Researcher: The target is pyridoxamine 5'-phosphate oxidase from Saccharopolyspora.

Target sequence: MDVAMSAAEREAFLAEPWIGVLAVHDSRGDRAPLQTPVWYDYQPGGDVAVITGQANLKTRFIRESGRFTLCAQDPASPPRYVSVEGPVVAIDEHVDSGVREAMARRYLEPADVEKYLESTRGMAVDYIVIRMRPEHWSATDYGKLG

Starting minibinder: SQKEEMEEAVRKVFKNFYDLVKDEPQLKNLSFDFDNDEDMKKFFKLLSKKDQKLLLKILQFVFFILFDGEDDDE

Here is the predicted structure of the unmutated complex.
Amino acid sequence: MDVAMSAAEREAFLAEPWIGVLAVHDSRGDRAPLQTPVWYDYQPGGDVAVITGQANLKTRFIRESGRFTLCAQDPASPPRYVSVEGPVVAIDEHVDSGVREAMARRYLEPADVEKYLESTRGMAVDYIVIRMRPEHWSATDYGKLG
Amino acid sequence: SQKEEMEEAVRKVFKNFYDLVKDEPQLKNLSFDFDNDEDMKKFFKLLSKKDQKLLLKILQFVFFILFDGEDDDE
């Protein structure tokens, strides 16, 4: 029995608000990839978006390599996961409140979104959005063994 | 420094969150200095469990934005 997800299944899985793990080549040499947890945005058929800071180490490495991997998992029994990688297709250095709001609505209860937006208003952070086009997928649903 | 920027962002989040909840009965008529660590702890402890969880989630997102993946041993 094949445990691989269909294209529709893997896209639907990634659209859910998992904590993702971003992995990127470490350009400092003789190092394994840098991995960090992230919130991400994704809609089926679209790109993966991550909000980060302009000065972050992951941002430097993403700019230098031009690609990254995102892995998201549901560790419940039976477990499921999706790993996807591809090239960076956009970096937007003018992040407005709409982008931050969309990310918050994905991970927070609706009643909590306004508190989030107000609590983080006026922070001195050079936000950017990095967008990656999914090219290569590895997606497994162990529930298919059942 | 990144540490100083992170600490300032945390204080900003606490201060803004306080402004949203300051009229709650357990906080009314109290004031806090968010440059003072003991006052920040006191404020946090006085929040409802729901608001404590929300503030920690907000801080998690802020840390994801500000975390740059430096080695702990650097």

Modeller: Every structure and outcome here is a prediction, not a laboratory measurement.

Researcher: Describe the change in predicted affinity resulting from F67H in the starting binder.

Modeller: Predicted affinity holds steady. The binder's F67 sits in a loop and only grazes target N56, while histidine grazes N56 and K58. Neither ring does much at the interface, which probably explains the tolerance. The starting design remains the current lead.

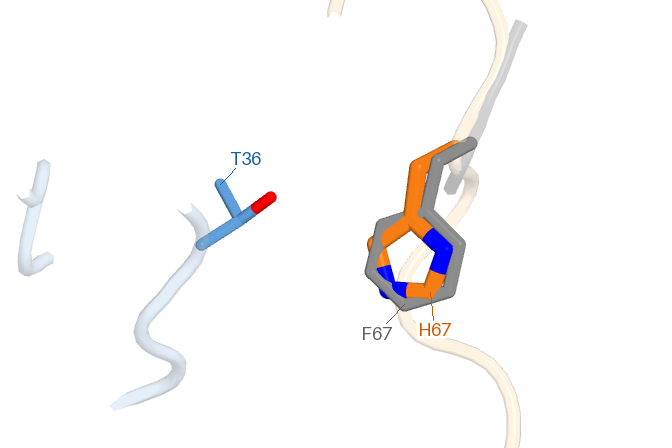
F67H near target T36, with the old side chain gray, the new one orange and target residues blue. These views use one predicted model apiece and draw its polar contacts as dashes; some don't hold up in repeat predictions, and the text doesn't count them.

Researcher: Does N16Y make this a weaker binder?

Modeller: Yes, weaker in the predictions, so it is dropped. In the binder's helix 1, N16 hydrogen-bonds to the backbone of target E118, S119 and R121. Tyrosine rests against S119 and G122 but loses those bonds. A small amide seems better suited than a bulky ring to this exposed backbone.

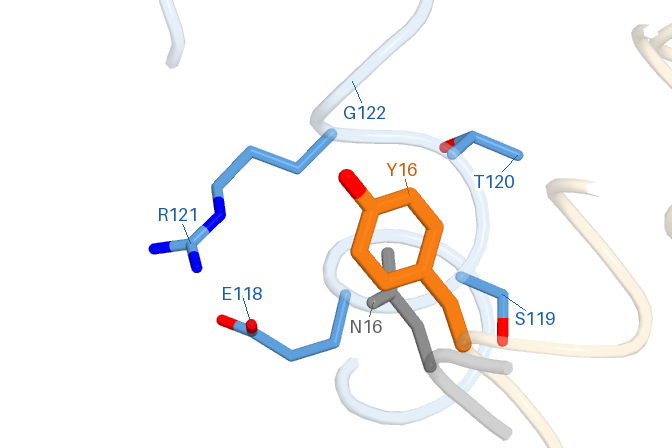
N16Y with target E118, S119, R121 and G122.

Researcher: Is D68T favourable or unfavourable for binding?

Modeller: Neither; it looks neutral in the model. The binder's loop residue D68 lies against target N56 and L57, whereas threonine only brushes those and K58. That packing appears dispensable in this design, and the current lead is unchanged.

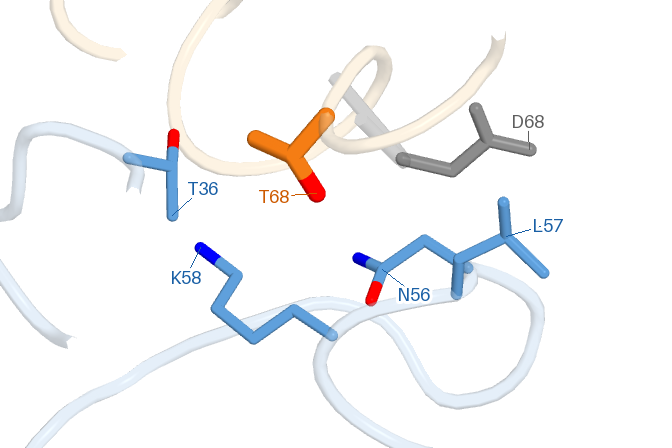
D68T with target T36, N56, L57 and K58.

Researcher: Sort V13A into a bin: stronger binder, weaker binder or no change.

Modeller: Weaker binder, as predicted, and not kept. In helix 1, both valine and alanine make only glancing contact with target S119 and M123. Elsewhere, binder F61 loses target W39 and binder I65 loses target T52, though other packing appears. Valine may help position the binder's helices, an indirect role.

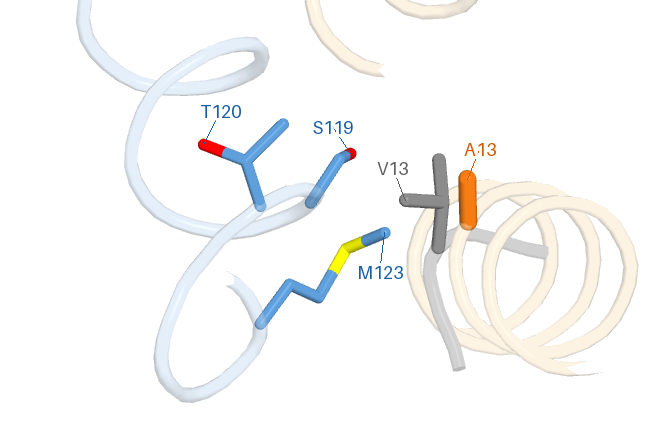
V13A with target S119, T120 and M123.

Researcher: Pick the word for the mutant with L20V and I65Q: stronger or weaker?

Modeller: Stronger, by prediction, and it becomes the current lead. In helix 1, V20 keeps leucine's contacts with target K115 and E118. In helix 3, I65 packs against target T52 and Y127, while glutamine lies against V38 and W39 and hydrogen-bonds to the backbone of W39 and I51. An amide can satisfy backbone groups that isoleucine's side chain cannot, a plausible benefit, but the replacements arrive together and neither can claim the credit.

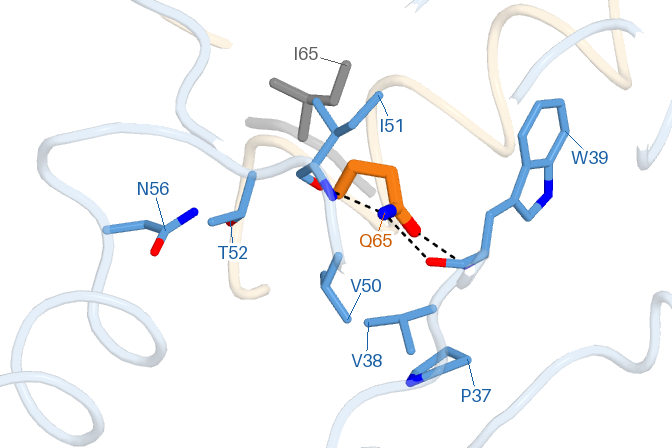
I65Q with target V38, W39, I51, T52 and N56.

Researcher: What happens to predicted affinity with Q2E and L66M?

Modeller: It stays about level, so neither is adopted. Binder position 2, in helix 1, has no lasting target contact either way. In helix 3, L66 packs against target T52, V125 and Y127, with a backbone hydrogen bond to N56; methionine retains only Y127. Binder F64 gains contact with target W39, which may compensate.

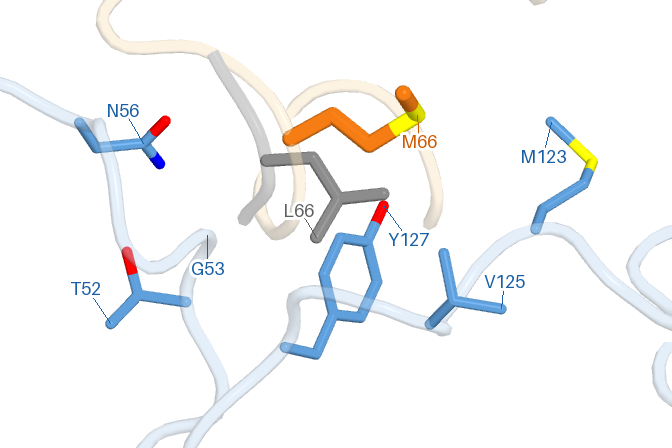
L66M with target T52, N56, V125 and Y127.

Researcher: Could you tell me whether F61M with Q65R weakens binding?

Modeller: Yes, the expected binding is weaker, and the current lead stands. In helix 3, F61 contacts the target's aromatic W39, Y116 and Y127; methionine keeps only W39. Arginine at 65 hydrogen-bonds to target Y116, but gives up glutamine's bonds to the W39 and I51 backbone and brings positive charge near target R100. Repulsion could contribute, though the two effects cannot be separated.

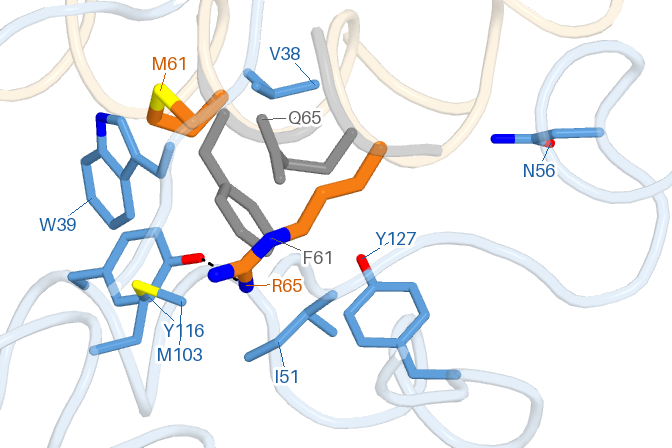
Q65R and F61M with target W39, I51, Y116 and Y127.

Researcher: State whether V62K is favourable or unfavourable.

Modeller: Unfavourable for predicted binding, so valine stays. From helix 3, V62 packs against target M123. Lysine keeps that, reaches T120, and hydrogen-bonds to Y127 and the M123 backbone. However, binder I58 loses target S119, and binder Q65 loses its bond to target I51. The long, charged side chain may be costly to accommodate despite its new bonds.

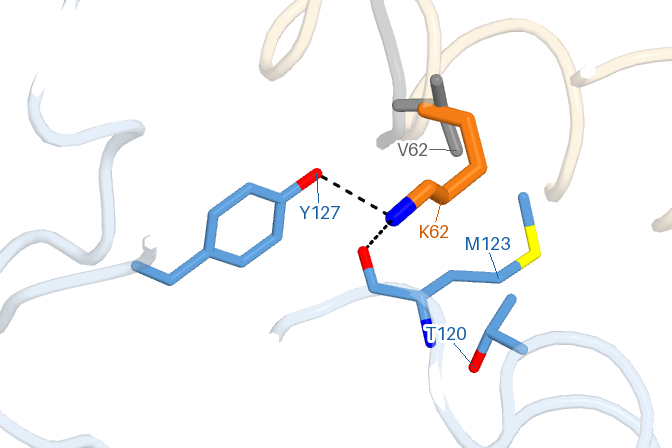
V62K with target T120, M123 and Y127.

Researcher: Where does F17D with F64Y belong: stronger, weaker or no change?

Modeller: A much weaker binder in the model, and both are discarded. In helix 1, F17 lies against target K115, which aspartate hardly reaches despite its opposite charge. In helix 3, tyrosine preserves F64's packing with target I19 and P37 and adds V38. Losing the hydrophobic ring at 17 is a plausible cause, but a poorly accommodated hydroxyl at 64 could also matter.

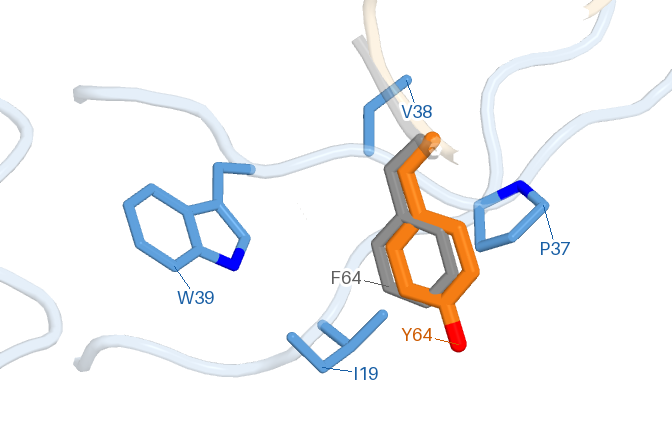
F64Y with target I19, P37, V38 and W39.

Researcher: Stronger or weaker for F61L with Q65E?

Modeller: Weaker, the prediction says, so the current lead holds. Leucine at 61 keeps target W39 and Y116 but loses Y127. Glutamate at 65 hydrogen-bonds to target Y116 and Y127 instead of the W39 and I51 backbone. Unlike glutamine, its charged side chain cannot donate a hydrogen bond. Both charges at 65 have now fared worse, although each alongside a replacement at 61.

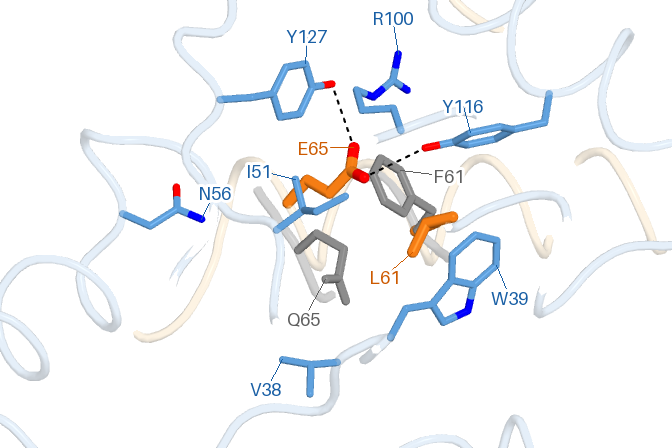
Q65E and F61L with target W39, I51, Y116 and Y127.

Researcher: Describe how predicted affinity responds to I58V with E70Q.

Modeller: Predicted affinity falls, and neither is kept. The binder's I58, in helix 3, spans target Y116 and S119, while the shorter valine reaches only Y116. In the binder's loop, E70 skims target L57 and glutamine has no persistent contact. Reduced packing at 58 seems the likelier cause, though it is not isolated.

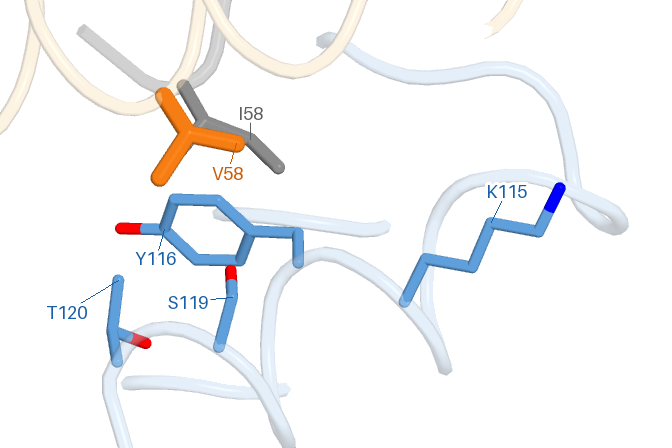
I58V with target K115, Y116, S119 and T120.

Researcher: I wonder whether L54A makes a weaker binder.

Modeller: Not weaker; it is predicted to be stronger, and becomes the current lead. In helix 3, L54 packs against target D112 and K115. Alanine touches only D112, and binder I58 now meets K115. Trimming the side chain may let the helices settle together, even though binder D51 comes close to the like-charged target D112.

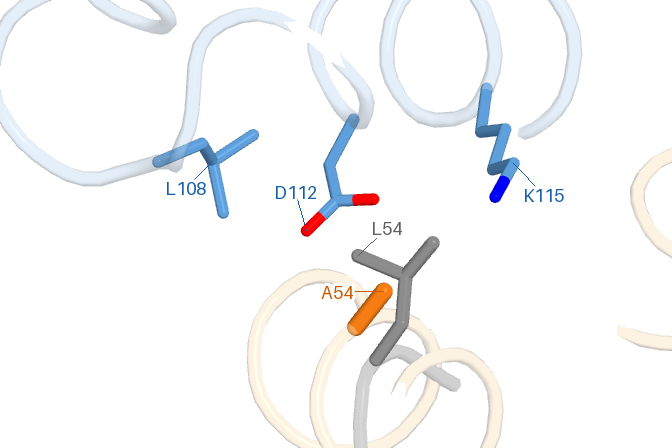
L54A with target L108, D112 and K115.

Researcher: Is A54L with E70Y favourable or unfavourable?

Modeller: Unfavourable in the predictions, so A54 stays. The restored leucine regains target K115, while binder I58 loses it and binder Q60 loses a hydrogen bond to target W39. Neither glutamate nor tyrosine at 70 holds a target contact here. This fits the earlier preference for alanine at 54 and says little about tyrosine.

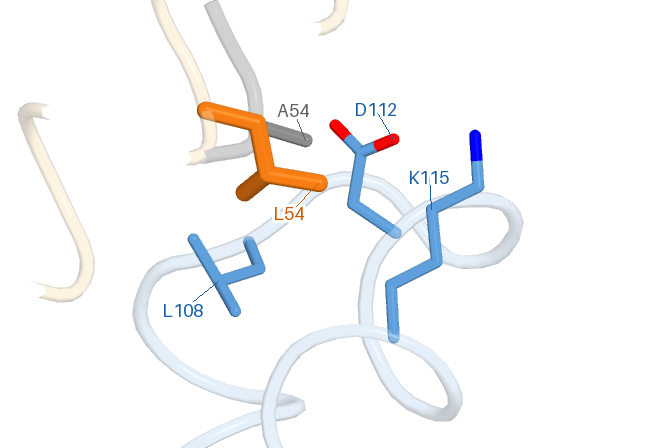
A54L with target L108, D112 and K115.

Researcher: Sort K50F: stronger binder, weaker binder or no change.

Modeller: A far weaker binder, as modelled, and it is set aside. The binder's K50, in helix 3, is near the like-charged target K115, and phenylalanine makes no stable contact. Removing repulsion might seem helpful, yet binder N16 loses its bond to target E118 and binder K57 loses target W39. The local contacts do not explain so large a drop.

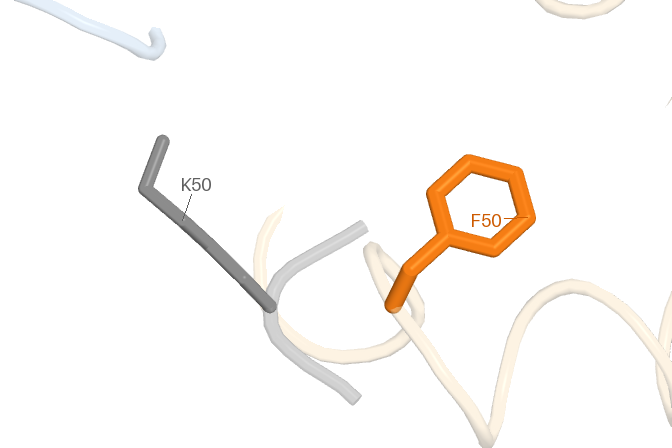
K50F, with the old binder laid onto the new pose and no target residue close enough to draw.

Researcher: Which word fits K50D with L66N, stronger or weaker?

Modeller: Weaker, computationally, leaving the current lead in place. Aspartate at 50 forms no salt bridge with target K115, nor any other steady contact. Asparagine at 66 hydrogen-bonds to target Y127 but loses leucine's packing with T52 and V125. A polar residue may suit that patch poorly, but losing K50 could equally be responsible.

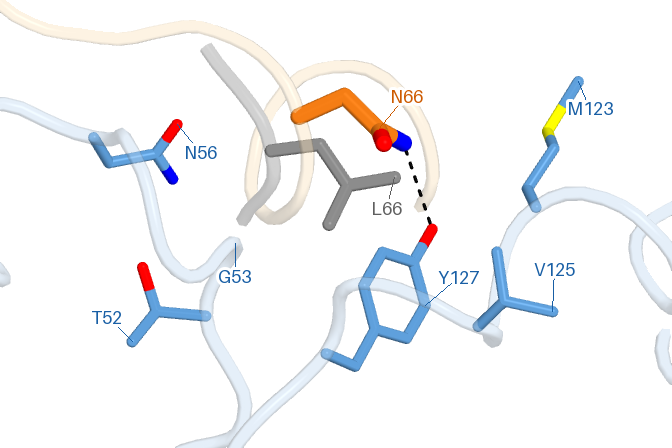
L66N with target T52, V125 and Y127.

Researcher: How does predicted affinity change with D68E and E74T?

Modeller: It falls sharply, so both loop replacements are dropped. In the current lead, D68 packs against target N56 and L57, hydrogen-bonds to the L57 and K58 backbone, and forms a salt bridge with K58. Glutamate preserves all of this. Threonine at 74 loses only a faint contact with target R28. Elsewhere, binder N16 loses its bond to target R121 and binder F61 loses target Y127, but the size of the fall is unexplained.

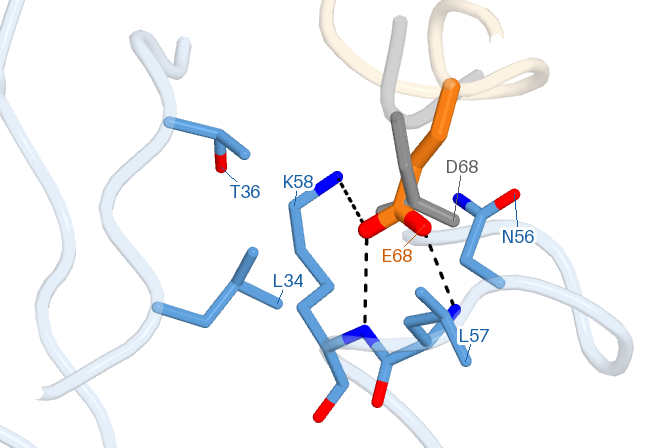
D68E with target N56, L57 and K58.

Researcher: Would D51R with F61K give a weaker binder?

Modeller: Yes, far weaker by prediction, and it is not carried forward. The model cannot place this mutant reliably, so there are no new contacts to interpret. In the current lead's helix 3, D51 forms a salt bridge with target K115, and F61 sits among target W39, I51, Y116 and Y127. Reversing the first charge or putting lysine in that hydrophobic site could each be disruptive.

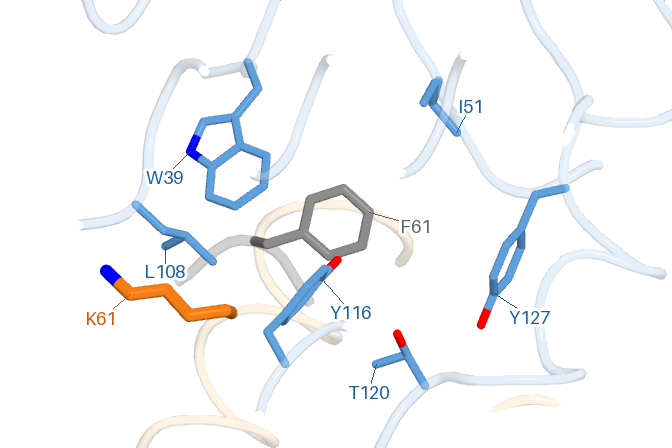
F61K with target W39, I51, Y116 and Y127.

Researcher: State whether F61G with E70Y is favourable or unfavourable.

Modeller: Favourable for predicted binding, making it the current lead. Glycine gives up the ring's packing and just skims target W39, while Y70 now rests on target L34, where glutamate had no steady contact. Binder K57, F64 and Q65 gain packing with target Y107, W39 and I51, respectively. Removing the side chain may allow a repacking that methionine, leucine and lysine do not, or tyrosine may supply the gain; the pair leaves that open.

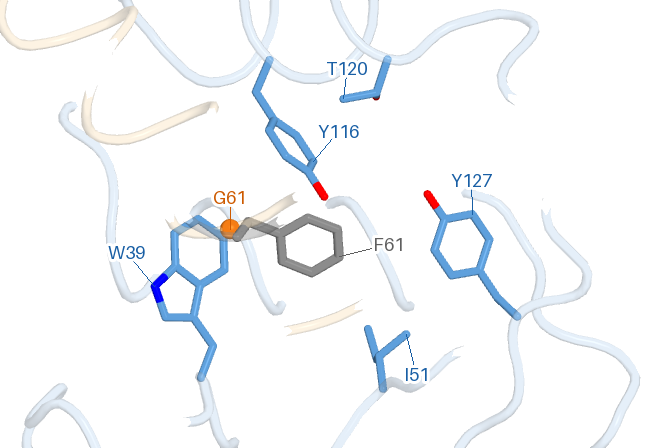
F61G with target W39, I51, Y116 and Y127.

Researcher: Which design is best overall?

Modeller: That one, carrying L20V, L54A, F61G, I65Q and E70Y. Its predicted binding is far better than the starting design's, and its interface is modelled with confidence.

Final sequence: SQKEEMEEAVRKVFKNFYDVVKDEPQLKNLSFDFDNDEDMKKFFKLLSKKDQKALLKILQGVFFQLFDGYDDDE

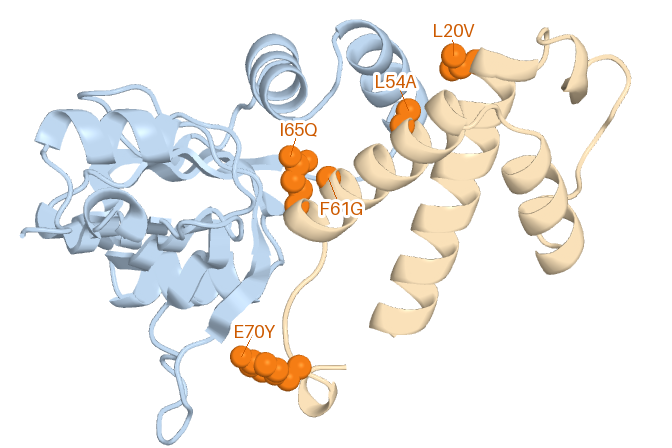
The whole final complex, with the target pale blue, the binder pale orange and side chains that differ from the start as orange spheres.

Researcher: What does this target want from a binder?

Modeller: In helix 1, the predictions favour a small amide at 16 for the target backbone around S119 and R121, valine over alanine at 13, and probably a hydrophobic ring at 17 against target K115.

In helix 3, they favour alanine over leucine at 54, beside target D112. The best design also has acidic D51 paired with target K115, and hydrophobic I58 on Y116, F64 on I19 and P37 through W39, and L66 on V125 and Y127. Neutral, polar Q65 sits by target I51 and Y116. In the loop, acidic D68 meets target K58, D72 and D73 pair with target R31 and R28, and Y70 covers target L34. Support for most of these comes from contacts or paired replacements, and G61 is favoured only in combination with Y70.

The predictions argue against tyrosine at 16, lysine at 62 and replacing K50. More tentatively, they discourage charge at 17, 61 or 65, arginine at 51, and the D68E and E74T pair. Extra contacts alone do not ensure better predicted binding, and a smaller side chain can serve this target better.